# A nanobody against a MaoC family dehydratase

The target, a MaoC family dehydratase from a Dehalococcoidia bacterium: MMEVGTELRSITRMVEQANISAYAEASGDFNPIHIDEEFARATRFGGTIAHGMMIAAMLSELMAAEFAGDWTNTGQLKIRFRSPVKPGDTVTAHGEVSRAREVEEGVRLTCSVGIRTDKGDDAITGNATVVVSI

The starting nanobody: QVKLEESGGGLVQAGGSLRLSCAASGSTGDLNYVGWFRQAPGKEREFVADIKLDTNITYYADSVKGRFTIYRDNYKNTVYLQMNSLKPEDTAVYYCNAFVLENSPEYWGQGTQVTVSS

Predicted structure:
């Protein structure tokens, strides 16, 4: 039974340039800020950064791992990108149930979710909602 | 779309000061960083300074640290670059730049000329 205050099982992953380059291939997003070291070194970031949507996908993984088909059928993310994730960063997707409301189809859960780096930055913050069938 | 409008450039003697302004308009809610780059004739565009909009944390290139100050006016949606102790090597076109982390779009102003004479 999911109660308000319940922490979801976190997901931790090291981000490497190879992951970023593979995401570029899969998504078709070849912005040089992600893949061109020389270009990226001259930017405000001092090096390449991960695609925001690559990192956001970990939040879908977090929710899908807990809620399975209910996430697939009803899930929504409302998120904000806060800080870049760089090659070599370790990132943790985390979540906590913040609201539960009975609805016609079951229970709508609102989870406070985010991606935190090992350097203490919040890369992504926001909420995820899912309707869990009873 | 985001529109960036620079102002405040001009001619100044070495040791003098100028303040550049960058006014942002349009769909500005997703912007993460606003700042300044500059480009001298025959050189590549280089980073000068920026400010992270959600925290007001600032970052400066080594060449301007201690001389330039970036800050924002929350009432006017405007970012300022106060340039003190100007040197001839600061002569360049200064461009306002805005960046969005989600999909990495960048927005650029048209540029404002700063000329520092000896």
């Amino acid at each position: 039974m999911m109660e308000v205050g319940t922490e979801l099982r976190s997901i931790t992953r090291m981000v490497e340039q190879a992951n970023i380059s593979a995401y570029a291939e899969a998504s078709g997003d070849f912005n040089p800020i992600h893949i061109d070291e020389e270009f990226a070194r001259a930017t405000r970031f001092g090096g390449t950064i991960a695609h925001g949507m690559m990192i956001a996908a970990m939040l879908s993984e977090l929710m899908a791992a807990e809620f399975a088909g209910d996430w697939t059928n009803t899930g929504q993310l409302k998120i904000r990108f806060r800080s870049p994730v760089k090659p070599g960063d370790t990132v943790t997707a985390h979540g906590e149930v913040s609201r539960a409301r009975e609805v016609e189809e079951g229970v709508r859960l609102t989870c406070s979710v985010g991606i935190r780096t090992d350097k203490g930055d919040d890369a992504i913050t926001g909420n995820a909602t899912v309707v869990v069938s009873i | 779309q985001v529109k960036l409008e620079e102002s405040g450039g001009g001619l100044v003697q070495a040791g003098g000061s100028l303040r550049l302004s960058c006014a942002a308009s349009g769909s500005t809610g997703d912007l993460n960083y606003v700042g300044w780059f500059r480009q001298a004739p025959g050189k590549e565009r280089e980073f000068v300074a920026d400010i992270k909009l959600d925290t007001n944390i600032t970052y400066y290139a080594d060449s301007v640290k201690g001389r330039f100050t970036i800050y924002r006016d929350n009432y006017k949606n405007t970012v300022y670059l106060q340039m003190n102790s100007l040197k001839p090597e600061d002569t360049a076109v200064y461009y306002c730049n805005a960046f969005v982390l989600e999909n990495s779009p960048e927005y650029w102003g048209q540029g404002t000329q700063v000329t520092v004479s000896s």

The site includes target Phe81 on a strand, the loop residues Arg82, Ser83 and Pro84 after it, and Arg44, Phe45 and Ile49 in another loop. Target Asn31, Ile33, His34, Gly52 and Met53 also line it. Numbering is sequential along each chain, with no antibody scheme applied.

All structures and effects here are computed predictions, judged at the interface and not measured. Every mutation is in the nanobody, and each mutant is made from and compared with the incumbent, the best design so far.

## The CDR3 loop

Leu101 lies against target Phe45, Phe81, Arg82, Ser83 and Pro84. What does Leu101→Asp do?

Result: It is predicted to destabilize the complex severely, and no reliable binding arrangement emerges. A short, charged side chain probably cannot pay for shedding its water among these largely nonpolar neighbours.

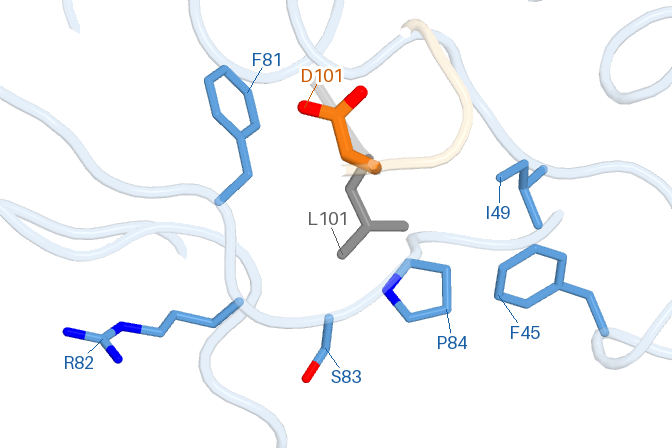
Leu101→Asp laid onto the earlier pose near target Phe45, Phe81 and Pro84, with the old side chain gray, the new one orange and target residues blue. Here and below, any dashes link polar atoms that lie close in one sampled model; only those that persist from model to model count as bonds in the text.

How does Leu101→Met fare in the same spot, between target Phe45 and the Phe81–Pro84 stretch?

Result: A large destabilization is predicted. Met101 keeps the Phe81–Pro84 contacts and forms a backbone hydrogen bond with target Gly52, but both it and binder Phe99 lose target Phe45. New contacts from binder Thr58 to target Arg44 and binder Glu106 to target Asn31 do not compensate. Shape seems to matter as well as hydrophobicity.

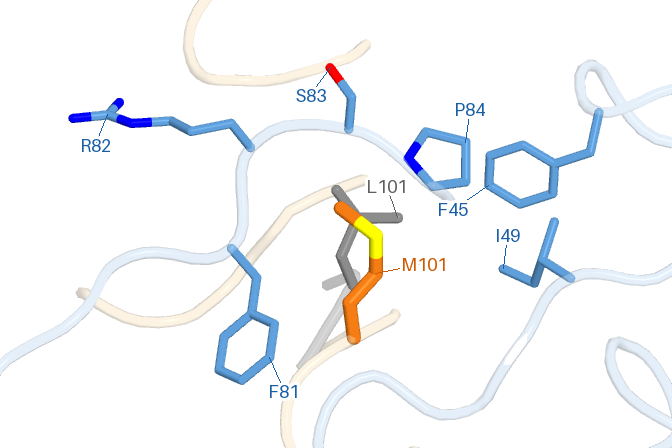
Leu101→Met with target Phe45, Ile49 and Phe81–Pro84.

Glu102 rests on target Met53 and Phe81. What follows from Glu102→Met?

Result: Predicted stability is essentially unchanged, so the incumbent stays. Met102 keeps both contacts and adds backbone hydrogen bonds to target Gly52 and Met53. The glutamate's charge appears dispensable.

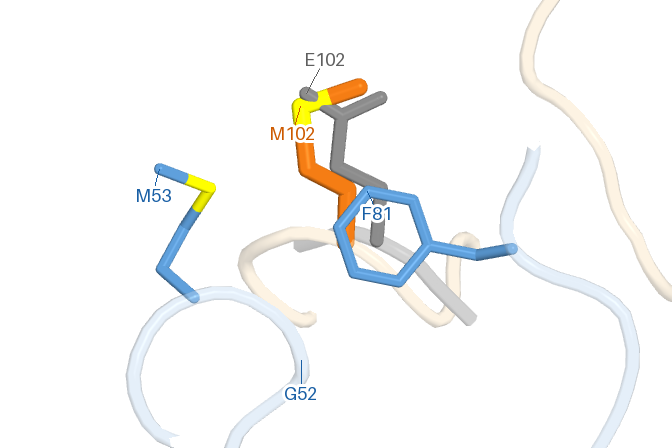
Glu102→Met with target Gly52, Met53 and Phe81.

Asn97 has no consistent contact with the target. What is the effect of Asn97→Asp?

Result: The complex is predicted to be much less stable. Asp97 forms a salt bridge with target Arg80, but with the nanobody docked differently. The new charge may be incompatible with the original arrangement.

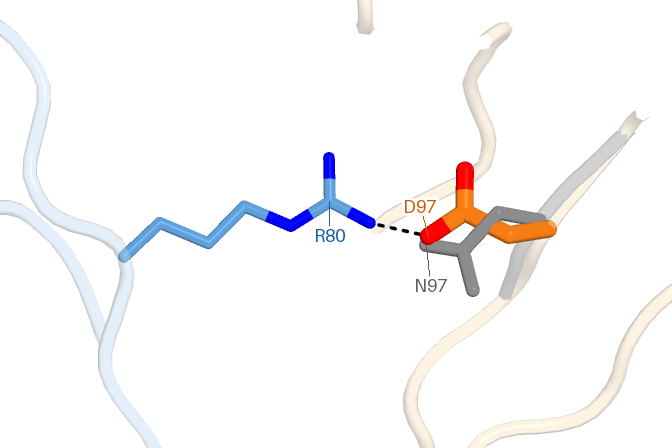
Asn97→Asp with target Arg80, the old binder laid onto the new pose.

What about Asn97→Glu, a longer acid at this same non-contacting position?

Result: This too is predicted to destabilize the complex greatly. Glu97 also pairs with target Arg80 in an altered pose. Since both acids behave alike, charge is a likelier cause than length.

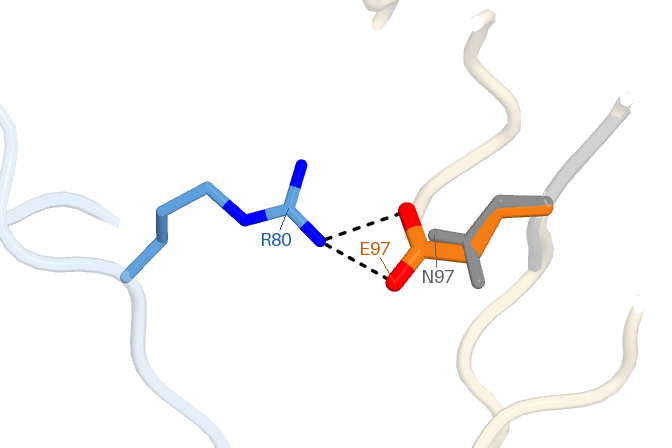
Asn97→Glu with target Arg80, the old binder laid onto the new pose.

What happens with Leu101→Pro, replacing the side chain that spans target Phe45 and Phe81–Pro84?

Result: The prediction is a major loss of stability, with no dependable placement of the nanobody. Proline lacks leucine's reach and restricts the backbone, and either could spoil the fit.

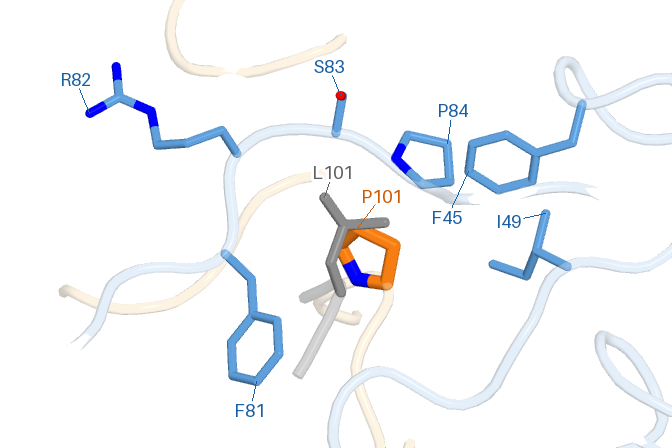
Leu101→Pro with target Phe45, Ile49 and Phe81–Pro84.

Glu102→Tyr puts a ring where glutamate meets target Met53 and Phe81. How does the complex respond?

Result: The mutation is predicted to destabilize it. Tyr102 retains target Phe81 and loses Met53, though these contacts alone do not establish the cause.

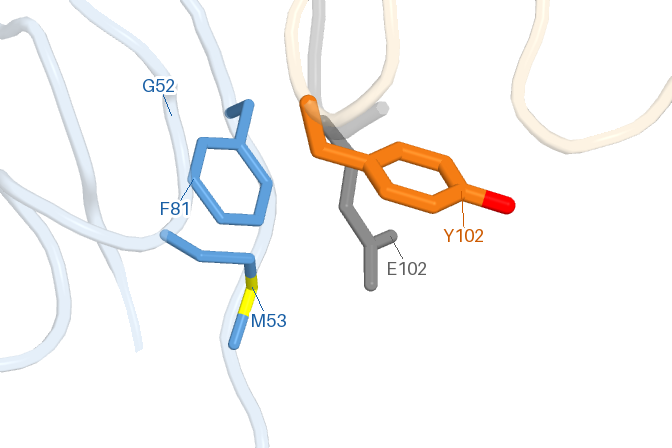
Glu102→Tyr with target Gly52, Met53 and Phe81.

Ser104 hydrogen-bonds to target His34 and, through its backbone, to target Asn31, which it also rests against. What does Ser104→Lys change?

Result: Stability is predicted to stay about level, and the mutation is not kept. Lys104 instead hydrogen-bonds to the backbone of target Gly28 and lies against target Asp29, while binder Asn103 gains target Met53. The new contacts plausibly balance those lost.

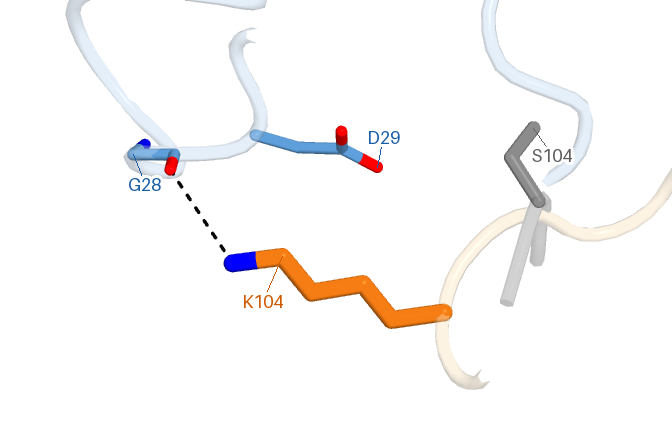
Ser104→Lys with target Gly28 and Asp29, the old binder laid onto the new pose.

## Around the target's Arg44 and Arg82 loops

In CDR2, Lys52 donates a hydrogen bond to the backbone of target Arg82. What comes of Lys52→Thr?

Result: Strong destabilization is predicted, and the model settles on no trustworthy pose. Threonine is probably too short to reach the backbone carbonyl that lysine engages.

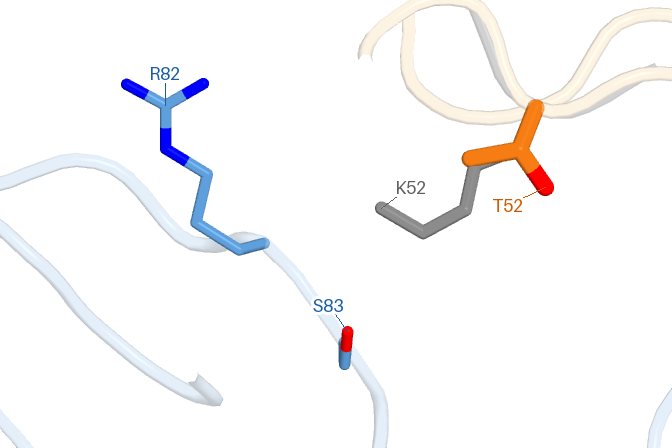
Lys52→Thr laid onto the earlier pose, with target Arg82 and Ser83.

In CDR1, Tyr33 presses against target Arg44 and Phe45. How does Tyr33→Glu compare?

Result: It is predicted to destabilize the complex sharply, leaving the docking uncertain. Although glutamate could in principle pair with arginine, it lacks the broad aromatic face that these target residues seem to need.

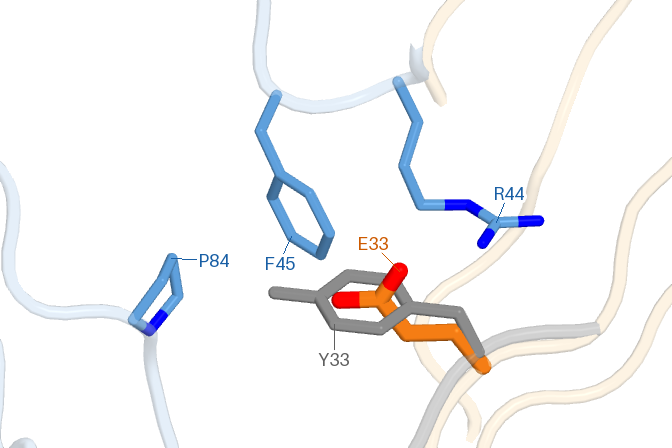
Tyr33→Glu laid onto the earlier pose, with target Arg44, Phe45 and Pro84.

Phe99 in CDR3 contacts target Phe45 and Ile49. What does the added hydroxyl of Phe99→Tyr do?

Result: The mutant is predicted to form a less stable complex. Tyr99 keeps both contacts and also reaches target Ile33. The hydroxyl may be costly to bury in such nonpolar surroundings.

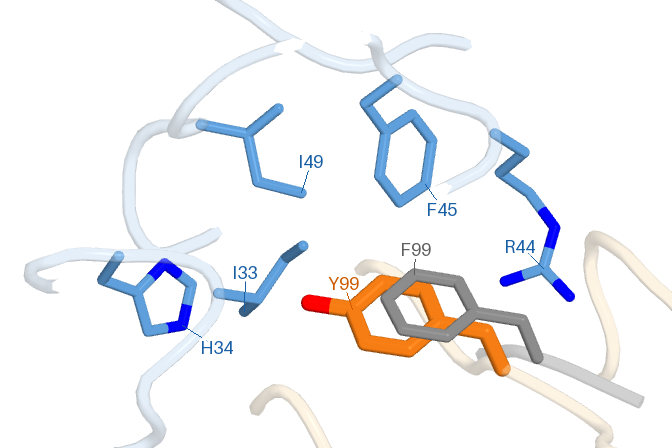
Phe99→Tyr with target Ile33, His34, Arg44, Phe45 and Ile49.

Asn32 in CDR1 hydrogen-bonds to the backbone of target Phe81. What is the outcome of Asn32→Thr?

Result: Destabilization is predicted. Thr32 holds no lasting contact, and binder Leu101 loses target Arg82. The shorter polar side chain apparently cannot reproduce the amide's bond.

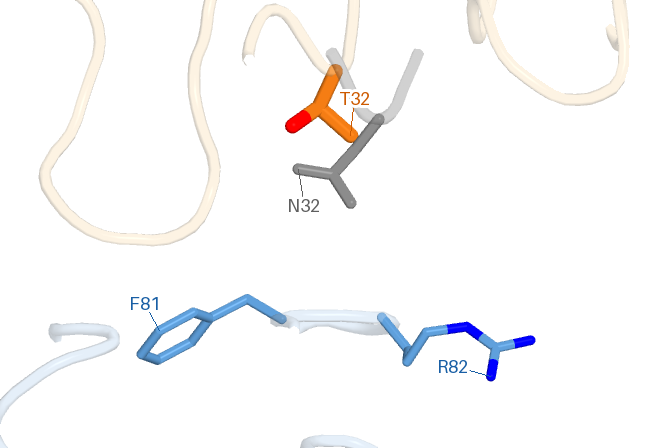
Asn32→Thr with target Phe81 and Arg82.

And Asn32→Leu, which swaps that link to the target Phe81 backbone for a nonpolar group of similar size?

Result: Leucine is also predicted to destabilize the complex. It only grazes target Phe81 and Arg82, and its side chain cannot hydrogen-bond. Both mutants suggest that this position needs a polar group with the right reach.

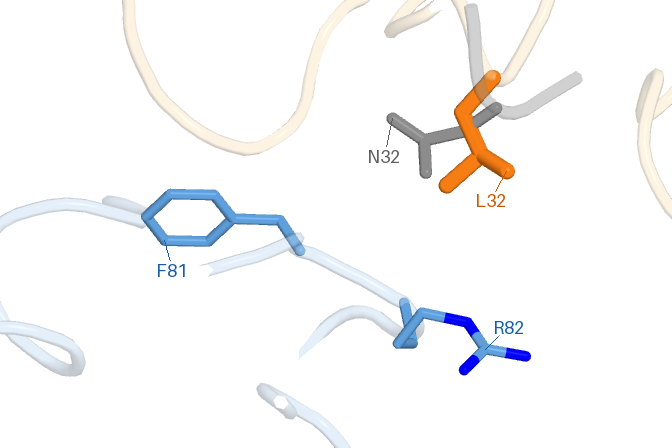
Asn32→Leu with target Phe81 and Arg82.

## The Phe81 strand and the interface rim

Leu101→Tyr enlarges the residue nestled against target Phe45 and Phe81–Pro84. What is its effect?

Result: The complex is predicted to lose stability, though less than with the other substitutions here. Tyr101 keeps all but target Arg82 and gains a backbone hydrogen bond with target Gly52, while binder Glu106 picks up target Asn31. However, binder Asp54 loses its salt bridge to target Arg82, and binder Asp50 its packing against target Arg44. The ring may displace CDR2, again suggesting a space best suited to leucine.

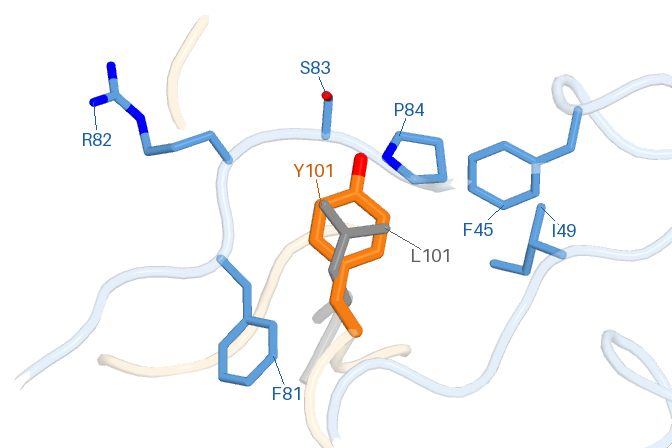
Leu101→Tyr with target Phe45, Ile49 and Phe81–Pro84.

Asp30 in CDR1 makes no regular contact with the target. Does Asp30→Asn matter?

Result: It is predicted to be roughly neutral and is not adopted. Asn30 merely brushes target Arg80, so this position probably contributes little.

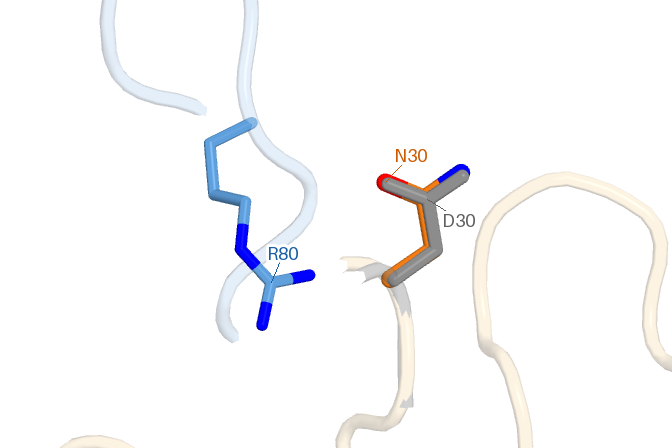
Asp30→Asn with target Arg80.

Pro105 in CDR3 likewise has no persistent target contact. What does Pro105→Asn do?

Result: It is predicted to stabilize the complex, and this mutant becomes the incumbent. Asn105 also stays clear of the target, so its contacts offer no explanation. Removing proline's constraint may let CDR3 settle more favorably.

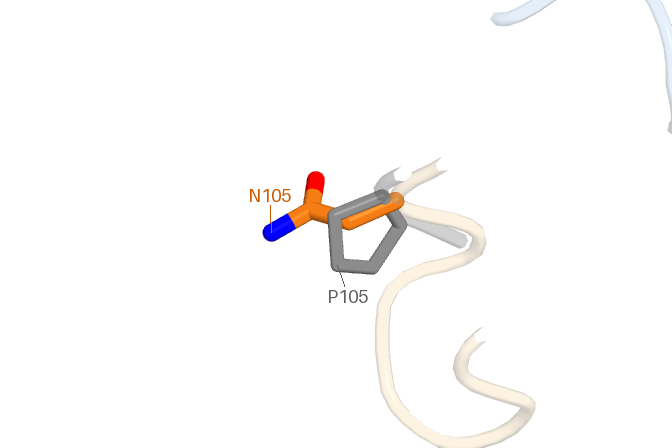
Pro105→Asn, with no target residue close enough to be drawn.

In the incumbent carrying Asn105, Glu102 touches only target Phe81. How does Glu102→Trp fare?

Result: The mutation is predicted to stabilize the complex and is carried forward. Trp102 stays against target Phe81, while binder Phe99 gains target Ile33 and Arg44. The indole may help seat the whole loop. Tyrosine was unfavorable here, but was tried with Pro105 still present, so the difference could lie in the ring, the background or both.

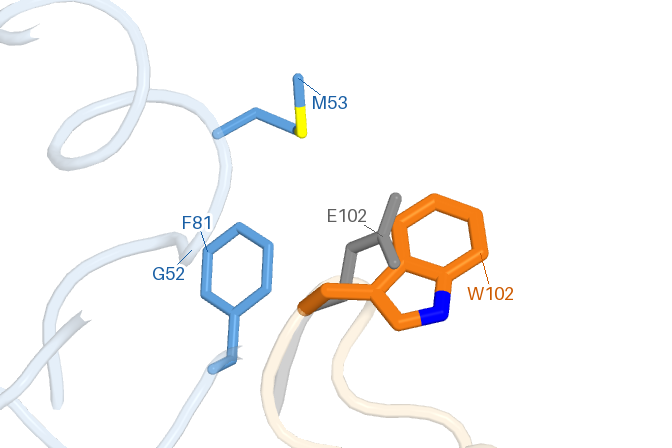
Glu102→Trp with target Gly52, Met53 and Phe81.

## What the target wants

The best design carries Pro105→Asn + Glu102→Trp and is predicted, with a confidently modelled interface, to form a far more stable complex than the starting nanobody.

Its sequence: QVKLEESGGGLVQAGGSLRLSCAASGSTGDLNYVGWFRQAPGKEREFVADIKLDTNITYYADSVKGRFTIYRDNYKNTVYLQMNSLKPEDTAVYYCNAFVLWNSNEYWGQGTQVTVSS

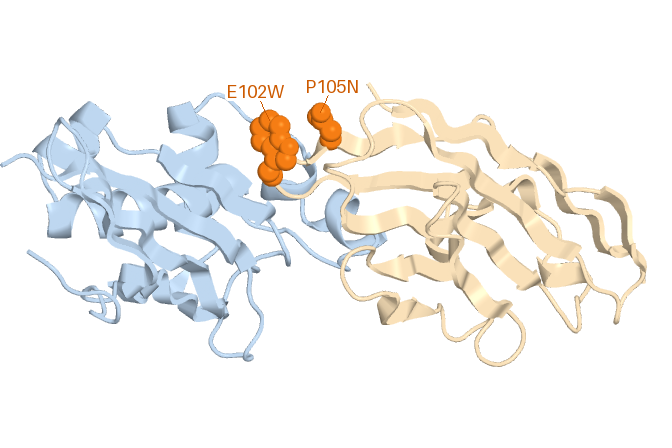
The final complex, with the target pale blue, the binder pale orange and the side chains that differ from the start shown as orange spheres.

The predictions favor a closely fitted nonpolar core around target Phe45. On the binder, that means leucine at 101, phenylalanine at 99 and an aromatic residue such as tyrosine at 33. Tryptophan at 102 suits target Phe81, at least alongside asparagine at 105.

Around this core, they favor polar side chains that reach the target backbone: binder Asn32 to target Phe81, and binder Lys52 to target Arg82. Binder Asp50 and Asp54 form salt bridges with target Arg44 and Arg82, respectively, though neither was mutated. In the final model, target Arg44 also lies against the framework's Phe37 and Phe47 and hydrogen-bonds to binder Asn97. Binder positions 30 and 104 tolerate the substitutions tried.

The predictions argue against acids at binder positions 33, 97 and 101, reshaping Leu101, adding a hydroxyl to Phe99, and giving up the hydrogen bonds of Asn32 and Lys52. A new contact is no reason in itself to keep a mutation, since several mutants gain one and are still predicted to destabilize the complex.